Side-chain replacements in a minibinder against an actinomycete flavoprotein

A loop tryptophan, preceded by a glycine, is the most distinctive residue of the site on this target, a flavoprotein from Actinomycetes. The site also includes a helical phenylalanine, a serine on a strand and several exposed backbone groups. The binder is an 85-residue miniprotein that meets this surface mainly with its strands.

Target sequence: MSAGVVGVVVSAAGGAELVRPRLVEPLFQRGWSVAVTATPTAATWLDAEGETSRIEQVTGWPVRSAPRLPQEVSPHPQVDCYAVVPATANMVAKIALGIADNQALTQVCEAVGGRQVPVVVFPRVNAAHAGQPAWDAHITTLQRAGVRLVYGEDVWPLHQPRSATGRELPWPAILRTIDDAMTAAGARRQER

Starting binder sequence: MIKKYRIQILRWVPNKVRVFIFLIEGGRMRAIKNFKLEEIDEIKDDEEVVRVIEEIRKKYGGPEDIEKELEKKKDKLWFEVEVEQ

A model of the two together, with the target as the first chain:
């Protein structure tokens, strides 16, 4: 069994409230360790729902949201793959532009730039978000940088705002993409 | 040489307990092994991991003892250990 840590990054979009049962727990079942970082807004949502403590119970690591003081040691283990799930339109844009103005973006932007740790992103957006003029360029930038996007008409079609209710996120595709990234990362470590 | 490890033992569903071993180097933790608790006696081919498992047994005993401790600790245990390698 390969050992590895998935760094799950949660931003404030639909699906954030389901990350524990739909993403963290299934990753554990697959034998991965999981460390969760949340954007400030997502952390507020998780705290309000009591999910922060539930996530910490499953993962054994604290949920991070705030930057640490300069001399503090990271409370998380070394991450072998980042998975940004869900990613808001804001997160997608900031990753594409290299804007790292919170702890979650600092981790992800460093991983994208360094190319040593694979990054999976599931954009949780509607068709209006995707119609914004810069969107296609941001998606293209992430693809060219080697980011593994869980995205496309055949994966999860985008709906107009307020026109879709209750449909499932593509959790199987998200999990499969993370597994593939973790397996590839493990193969590189064995070759060294 | 003495190496430092963090051990996590977690039960996330009934009858499913996993052991995670992280090597601590320079204040960073790197995952080196994970396995189901029921497999603990089958791990023989990695001398580093075998010596860490011996330290786990010294601290908590065998699988049944570990499960009792998990119940007391609400299904999450962790500790650090130094091991002569």
């Amino acid at each position: 069994m390969s050992a590895g840590v998935v760094g799950v990054v949660v931003s404030a979009a639909g699906g954030a409230e389901l990350v524990r049962p739909r993403l963290v727990e299934p990753l554990f079942q697959r034998g991965w360790s999981v460390a969760v970082t949340a954007t400030p807004t997502a952390a507020t949502w998780l705290d309000a729902e009591g999910e922060t403590s539930r996530i910490e119970q499953v993962t054994g690591w604290p949920v991070r949201s705030a930057p640490r003081l300069p001399q503090e040691v990271s409370p998380h283990p070394q991450v072998d793959c980042y998975a940004v799930v869900p990613a808001t339109a804001n997160m997608v844009a900031k990753i594409a532009l290299g804007i790292a103005d919170n702890q979650a973006l600092t981790q992800v932007c460093e991983a994208v730039g360094g190319r040593q740790v694979p990054v999976v992103v599931f954009p949780r957006v509607n068709a209006a978000h995707a119609g914004q003029p810069a969107w296609d360029a941001h998606i293209t930038t992430l693809q060219r940088a080697g980011v593994r996007l869980v995205y496309g008409e055949d994966v999860w079609p985008l709906h107009q705002p307020r026109s879709a209710t209750g449909r499932e996120l593509p959790w199987p595709a998200i999990l499969r993409t993370i597994d593939d990234a973790m397996t590839a990362a493990g193969a590189r470590r064995q070759e060294r | 040489m003495i190496k430092k490890y963090r051990i996590q033992i977690l039960r996330w569903v009934p009858n499913k307990v996993r052991v995670f071993i992280f090597l601590i180097e320079g204040g960073r933790m790197r995952a080196i092994k994970n396995f189901k608790l029921e497999e603990i006696d089958e791990i023989k081919d990695d001398e580093e991991v075998v010596r860490v498992i011996e330290e786990i047994r010294k601290k908590y005993g065998g699988p049944e003892d570990i499960e009792k401790e998990l119940e007391k600790k609400k299904d999450k245990l962790w500790f650090e250990v130094e091991v002569e390698q």

All structures and outcomes here are computed, and none has been measured in the laboratory. Each trial modifies the working design, the best variant up to that point, and is compared with it. Replacements always refer to the binder.

(1) Trp78→Ile changes a residue of the fourth strand that has no persistent contact with the target. The replacement is predicted to be beneficial and enters the working design. Ile78 rests against target Gly60, and binder Gln8 gains a hydrogen bond to the backbone of target Thr59. The compact, strand-favoring isoleucine probably lets the sheet settle against this stretch of backbone.

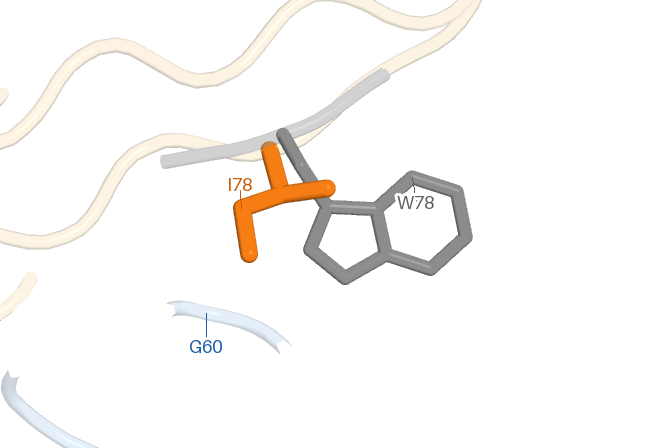
Trp78→Ile near target Gly60, with the old side chain in gray, the new one in orange and the target in blue. Each close-up shows one of several predicted models, with close polar atoms joined by dashes; the text goes by what most predictions agree on, which may be fewer bonds.

(2) Asp75→Glu lengthens an acidic loop residue that only grazes target Gln57. The effect is predicted to be neutral, and Asp75 stays. Glutamate makes the same marginal contact, so its extra reach appears to offer nothing here.

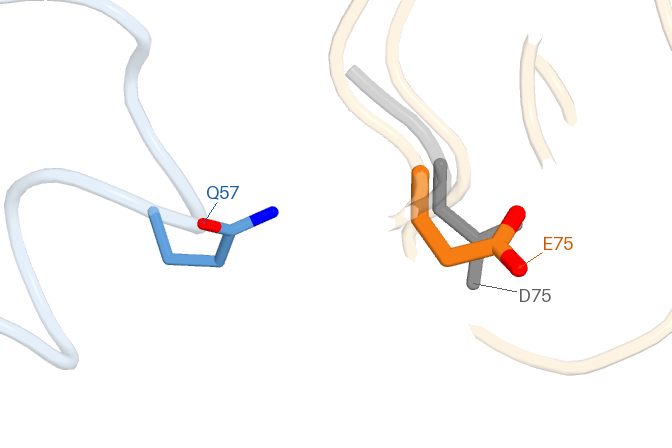
Asp75→Glu beside target Gln57.

(3) Arg28→Pro replaces a third-strand residue that hydrogen-bonds to target Gln78. It is computed to be strongly unfavorable and is discarded. The variant cannot be placed reliably on the target. Proline lacks both arginine's polar end and a backbone NH, and it may distort the strand where neighboring binder Met29 pairs with the backbone of Gln78.

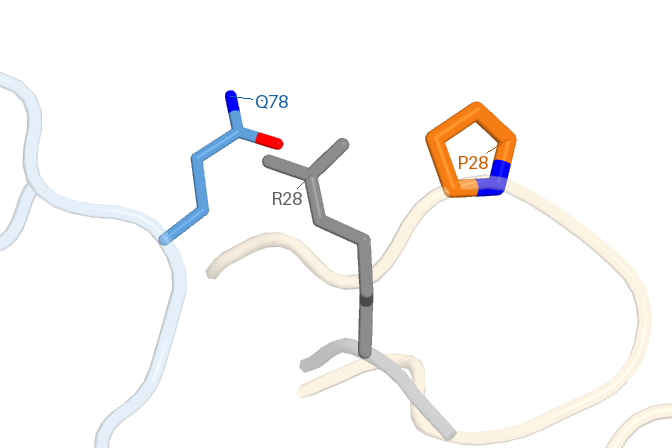
Arg28→Pro laid onto the earlier design's pose, with target Gln78.

(4) Leu10→Glu/Arg18→Met alters the first and second strands, where leucine lies against target Phe28 and arginine against target Gly31. The pair is predicted to impair binding severely and is not kept. No dependable model of the complex emerges. Putting a carboxylate against an aromatic face is a plausible cause, although the loss of arginine could also contribute.

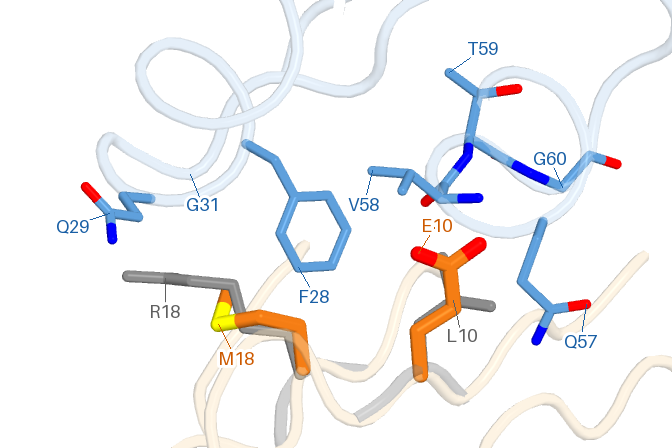
Leu10→Glu/Arg18→Met superimposed on the earlier design's pose, with target residues including Phe28, Gly31 and Thr59.

(5) Gln8→Leu/Gly27→Ser changes a first-strand glutamine, which bonds to the backbone of target Thr59 and contacts Gly60 and Trp61, and a loop glycine that brushes target Val73. The variant is far inferior by the score and is dropped. Its position on the target is too uncertain to assign contacts. A branched side chain may fit poorly at position 8, or the loop may need glycine's flexibility.

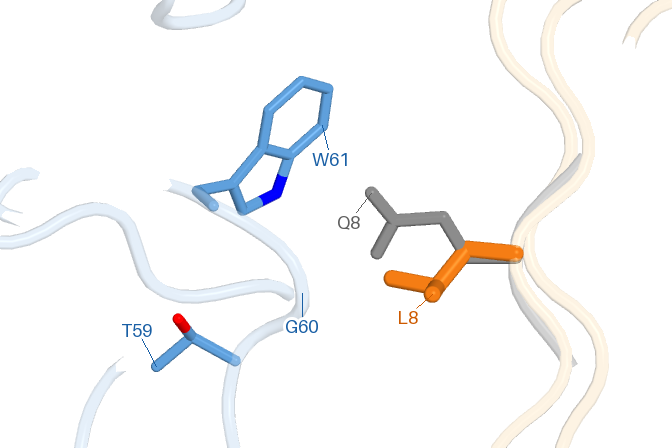
Gln8→Leu laid onto the earlier design's pose, with target Thr59, Gly60 and Trp61.

(6) Phe20→Gln replaces a second-strand ring that contacts target Phe28, Trp32 and Ser33. It is predicted to improve binding and is carried forward. Gln20 hydrogen-bonds to Ser33, while binder Leu10 gains contact with target Gly60 and binder Arg18 leaves target Gly31. The serine hydroxyl is probably better served by an amide partner than by a nonpolar cover.

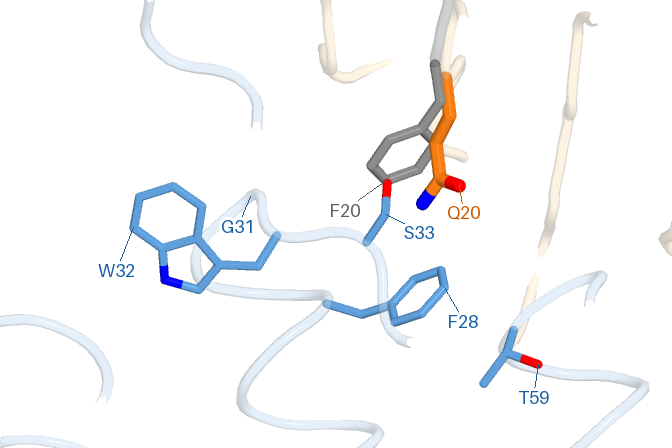
Phe20→Gln among target Phe28, Gly31, Trp32, Ser33 and Thr59.

(7) Trp12→Pro/Lys33→Ala replaces a loop tryptophan lying against target Glu25, Gln29 and Val58, and a third-strand lysine that scarcely reaches target Ala3. The combination is computed to be favorable, and both replacements join the working design. Pro12 sits against target Phe28 and Val58, whereas Ala33 stays peripheral. Binder Gln20 adds packing against target Ser33, and binder Leu10 loses target Gly60. Proline may stiffen the loop while fitting a small nonpolar patch, but its effect cannot be separated from that of the alanine.

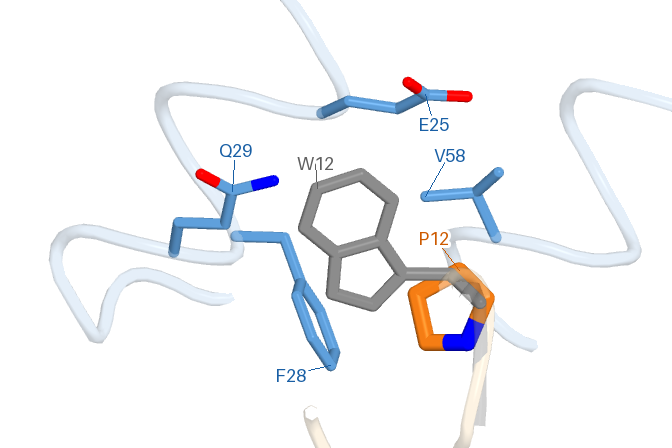
Trp12→Pro with target Glu25, Phe28, Gln29 and Val58.

(8) Val13→Leu/Phe22→Tyr changes a loop valine at the fringe of target Glu25 and Gln29, and a second-strand ring set against target Ser33, Trp61 and Pro77. The result is equivalent by the score, and neither is adopted. Tyr22 keeps the ring's contacts and adds hydrogen bonds to Ser33 and Trp61, and Leu13 reaches Gln29. These gains may be offset by lost packing of binder Gln20 against target Ser33 and of binder Lys76 against target Gln57.

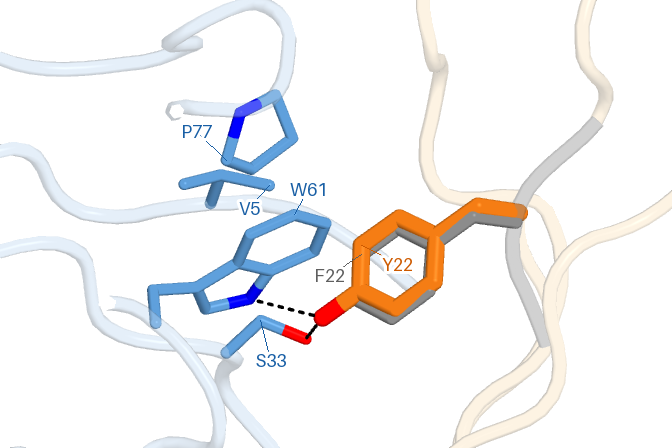
Phe22→Tyr with target Val5, Ser33, Trp61 and Pro77.

(9) Ile32→Thr puts a smaller, polar residue at a third-strand position in faint contact with target Ala3. It is predicted to be strongly deleterious, so isoleucine remains. Thr32 is equally peripheral, but binder Gln8 and Leu10 lose contact with target Gly60 and Thr59, respectively, and binder Lys36 meets target Gly31. The residue's own contacts do not explain the result; it may serve as nonpolar support for the binder's fold.

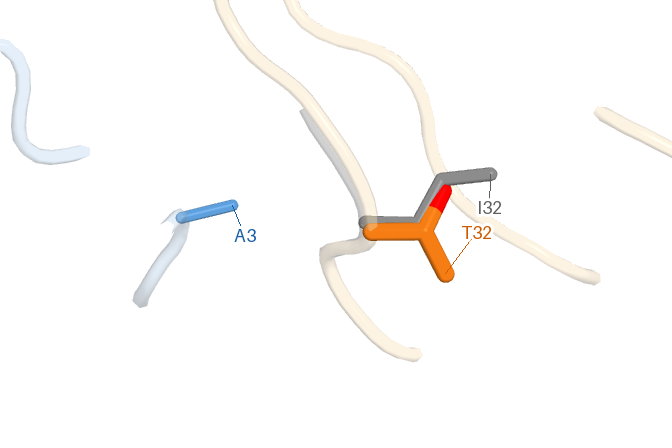
Ile32→Thr near target Ala3.

(10) Leu10→Phe/Phe22→Ile adds a ring where leucine touches target Phe28 and Thr59, and removes the one facing target Ser33, Trp61 and Pro77. The exchange is computed to be highly unfavorable and is rejected. Phe10 additionally reaches target Val58, but Ile22 retains only Trp61. Binder Arg6 loses its hold on target Gly60 and Trp61, the hydrogen bond from binder Gln8 moves from Thr59 to Gly60, and binder Met29 picks up target Pro75 and His76. Together, the replacements seem to shift how the sheet sits.

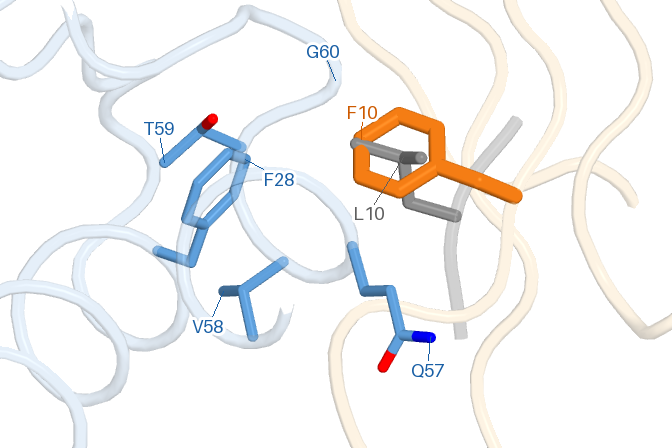
Leu10→Phe with target residues including Phe28, Val58 and Thr59.

(11) Arg18→His/Phe22→Leu alters the second strand, where arginine now contacts target Phe28 and Gly31, and phenylalanine contacts target Ser33, Trp61 and Pro77. This variant is inferior by the score and is set aside. His18 loses Gly31 and Leu22 loses Ser33. Nearby packing rearranges, with binder Leu10 leaving Phe28 and binder Gln20 meeting it. Leucine may fill the space less well than a flat ring, though histidine may share the responsibility.

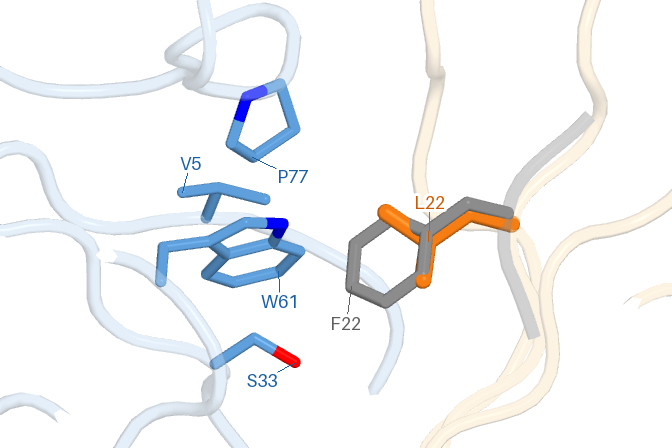
Phe22→Leu with target Val5, Ser33, Trp61 and Pro77.

(12) Lys16→Leu/Lys74→Gly replaces two loop lysines, the first touching target Gln29 and the second bonding through its backbone to target Gln57. The pair is predicted to be neutral, and both lysines stay. Both interactions survive, and binder Val13 and Gln20 gain contact with target Glu25 and Phe28, respectively. Neither charge appears essential, and a backbone hydrogen bond can persist without a side chain.

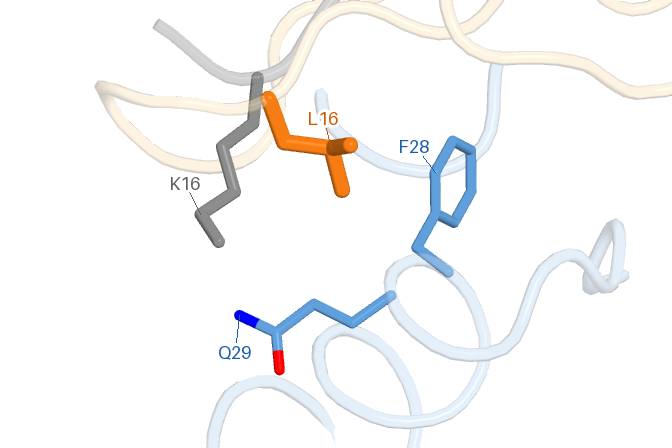
Lys16→Leu beside target Phe28 and Gln29.

(13) Ile32→Leu places an isomer at the third-strand position that skims target Ala3. Binding is predicted to be essentially unchanged, and the working design stands. Leucine makes the same slight contact. Its tolerance, in contrast to threonine, suggests that this position needs nonpolar bulk more than a particular shape.

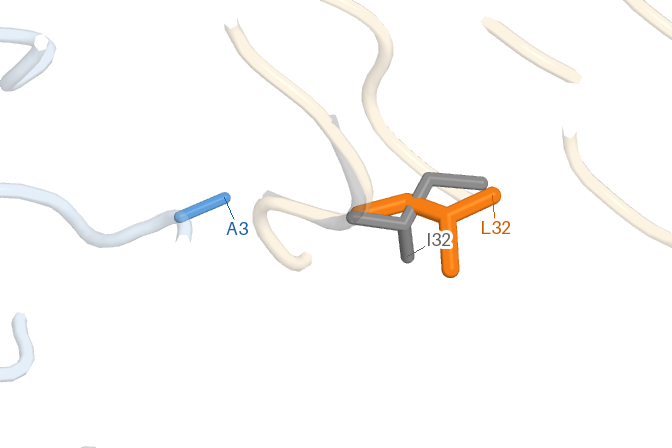
Ile32→Leu near target Ala3.

(14) Ile7→Val shortens a first-strand residue with no lasting target contact. The replacement is computed to be neutral and is not retained. Valine also stays clear of the target, and the binder apparently accommodates the slightly smaller nonpolar side chain.

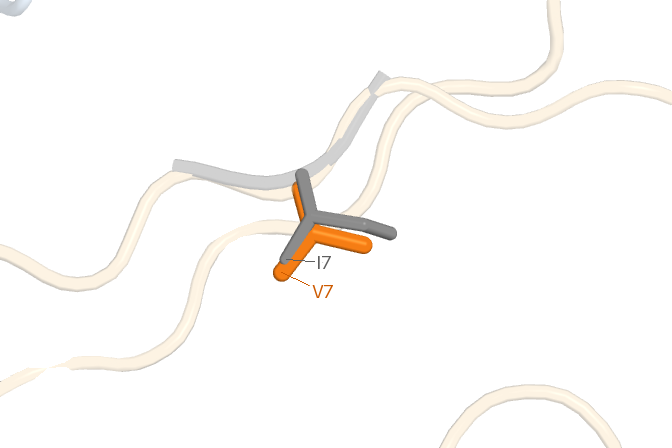
Ile7→Val, with no target residue close enough to be drawn.

(15) Gln8→Met removes the amide that bonds to the backbone of target Thr59, from a side chain lying along target Gly60 and Trp61. The variant is comparable by the score, and Gln8 stays. Met8 preserves the packing without the hydrogen bond, while binder Leu10 and Lys76 lose contact with target Thr59 and Gln57, respectively. The bond thus seems dispensable when a flexible, unbranched chain fills the space.

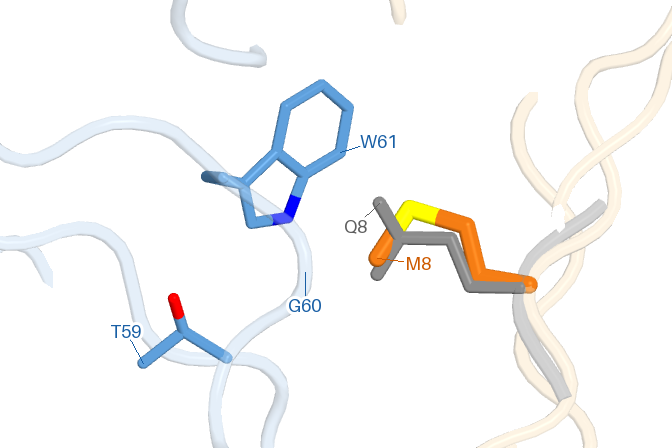
Gln8→Met with target Thr59, Gly60 and Trp61.

(16) Gln20→Lys introduces a charge where the second-strand glutamine touches and hydrogen-bonds to target Ser33. It is predicted to impair binding and is not kept. Lys20 lies against target Phe28 instead, and binder Phe22 also loses Ser33. Binder Gln8 and Leu10 shift contacts from target Thr59 to Gly60. The likely cost is that the serine loses its partner while a charge approaches a nonpolar surface.

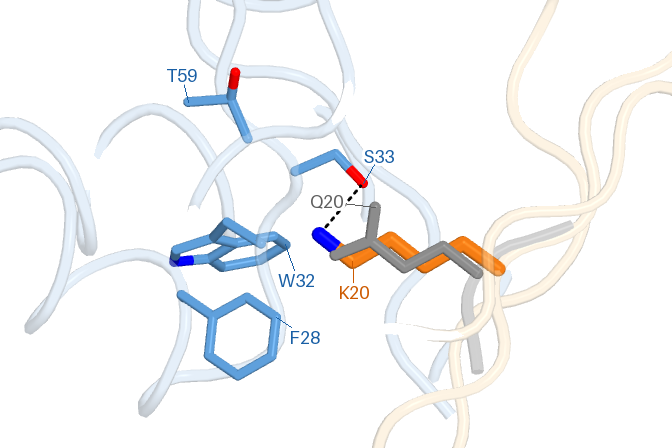
Gln20→Lys among target Phe28, Trp32, Ser33 and Thr59.

(17) Gln8→Ile puts a β-branched residue in place of the glutamine that spans target Thr59, Gly60 and Trp61. The replacement is predicted to be deleterious, and glutamine is retained. Ile8 contacts Gly60 and Trp61 but cannot bond to Thr59. Binder Arg6 loses its hydrogen bond to Gly60, and at target Ser33, binder Gln20 loses packing while binder Asn34 gains a bond. Because methionine also lacks the amide yet is tolerated, branching is the likelier cause.

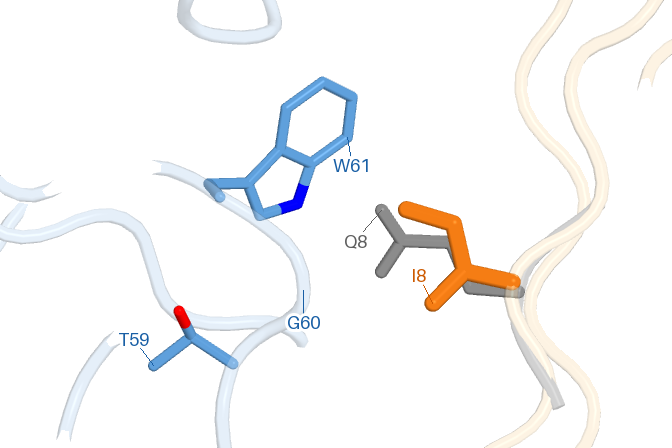
Gln8→Ile with target Thr59, Gly60 and Trp61.

(18) Val13→Ser/Lys76→Arg changes the loop valine bordering target Glu25 and Gln29, and a fourth-strand lysine resting on target Gln57. The computed effect is neutral, leaving the working design as it is. Ser13 only brushes Gln29, while Arg76 keeps Gln57 and adds a hydrogen bond to the backbone of target Glu56. Such a bond at the rim may gain little over bonding to water.

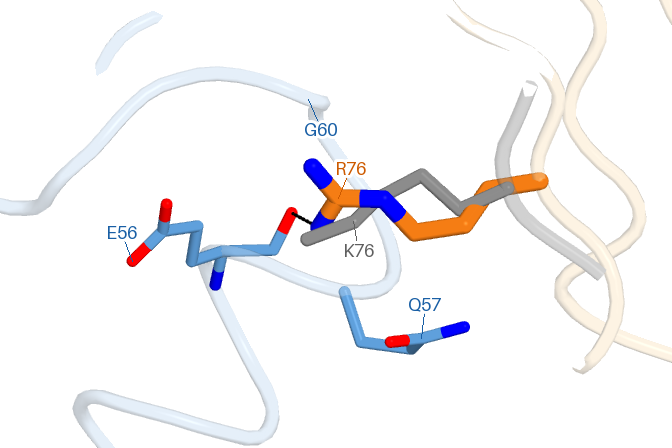
Lys76→Arg with target Glu56, Gln57 and Gly60.

The best design of the series is that of trial 7, which carries Trp12→Pro/Phe20→Gln/Lys33→Ala/Trp78→Ile. It is far superior to the starting design by the score, and its interface is predicted with confidence.

Final binder sequence: MIKKYRIQILRPVPNKVRVQIFLIEGGRMRAIANFKLEEIDEIKDDEEVVRVIEEIRKKYGGPEDIEKELEKKKDKLIFEVEVEQ

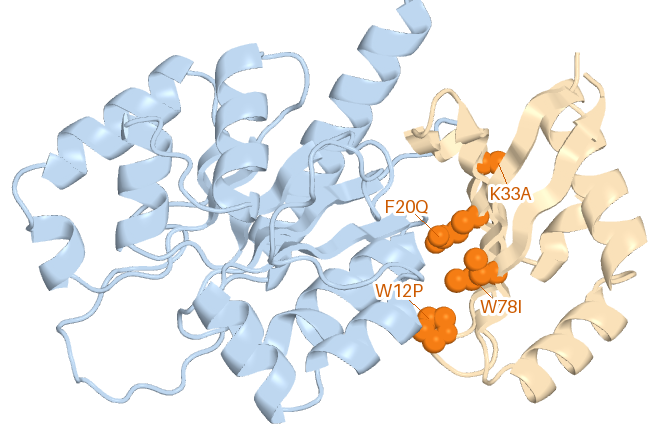
The whole final complex, with the target in pale blue, the binder in pale orange and side chains that differ from the start as orange spheres.

The predictions favor a binder whose sheet fits closely against target Thr59, Gly60 and Trp61. Binder Arg6 and Gln8 hydrogen-bond to this backbone and lie against the tryptophan, while a compact Ile78 covers the glycine. Position 8 appears to need an unbranched chain such as glutamine or methionine. Binder Phe22 and Met29 cover target Trp61 and Pro77, and Met29 also pairs with the backbone of target Gln78. An aromatic ring seems preferable at position 22, although that evidence comes only from paired replacements.

Across the site, target Ser33 favors a neutral hydrogen-bonding partner at binder position 20, where glutamine outranks phenylalanine and lysine. Target Phe28 is met by the modest nonpolar side chains of binder Leu10 and Pro12, together with Arg18.

The predictions argue against proline at binder position 28, a small polar residue at 32 and branching at 8. Less certainly, they disfavor an acid or a larger ring at 10. The replacements tried at peripheral positions 13, 16 and 74 to 76 leave predicted binding about the same, even where they add a contact.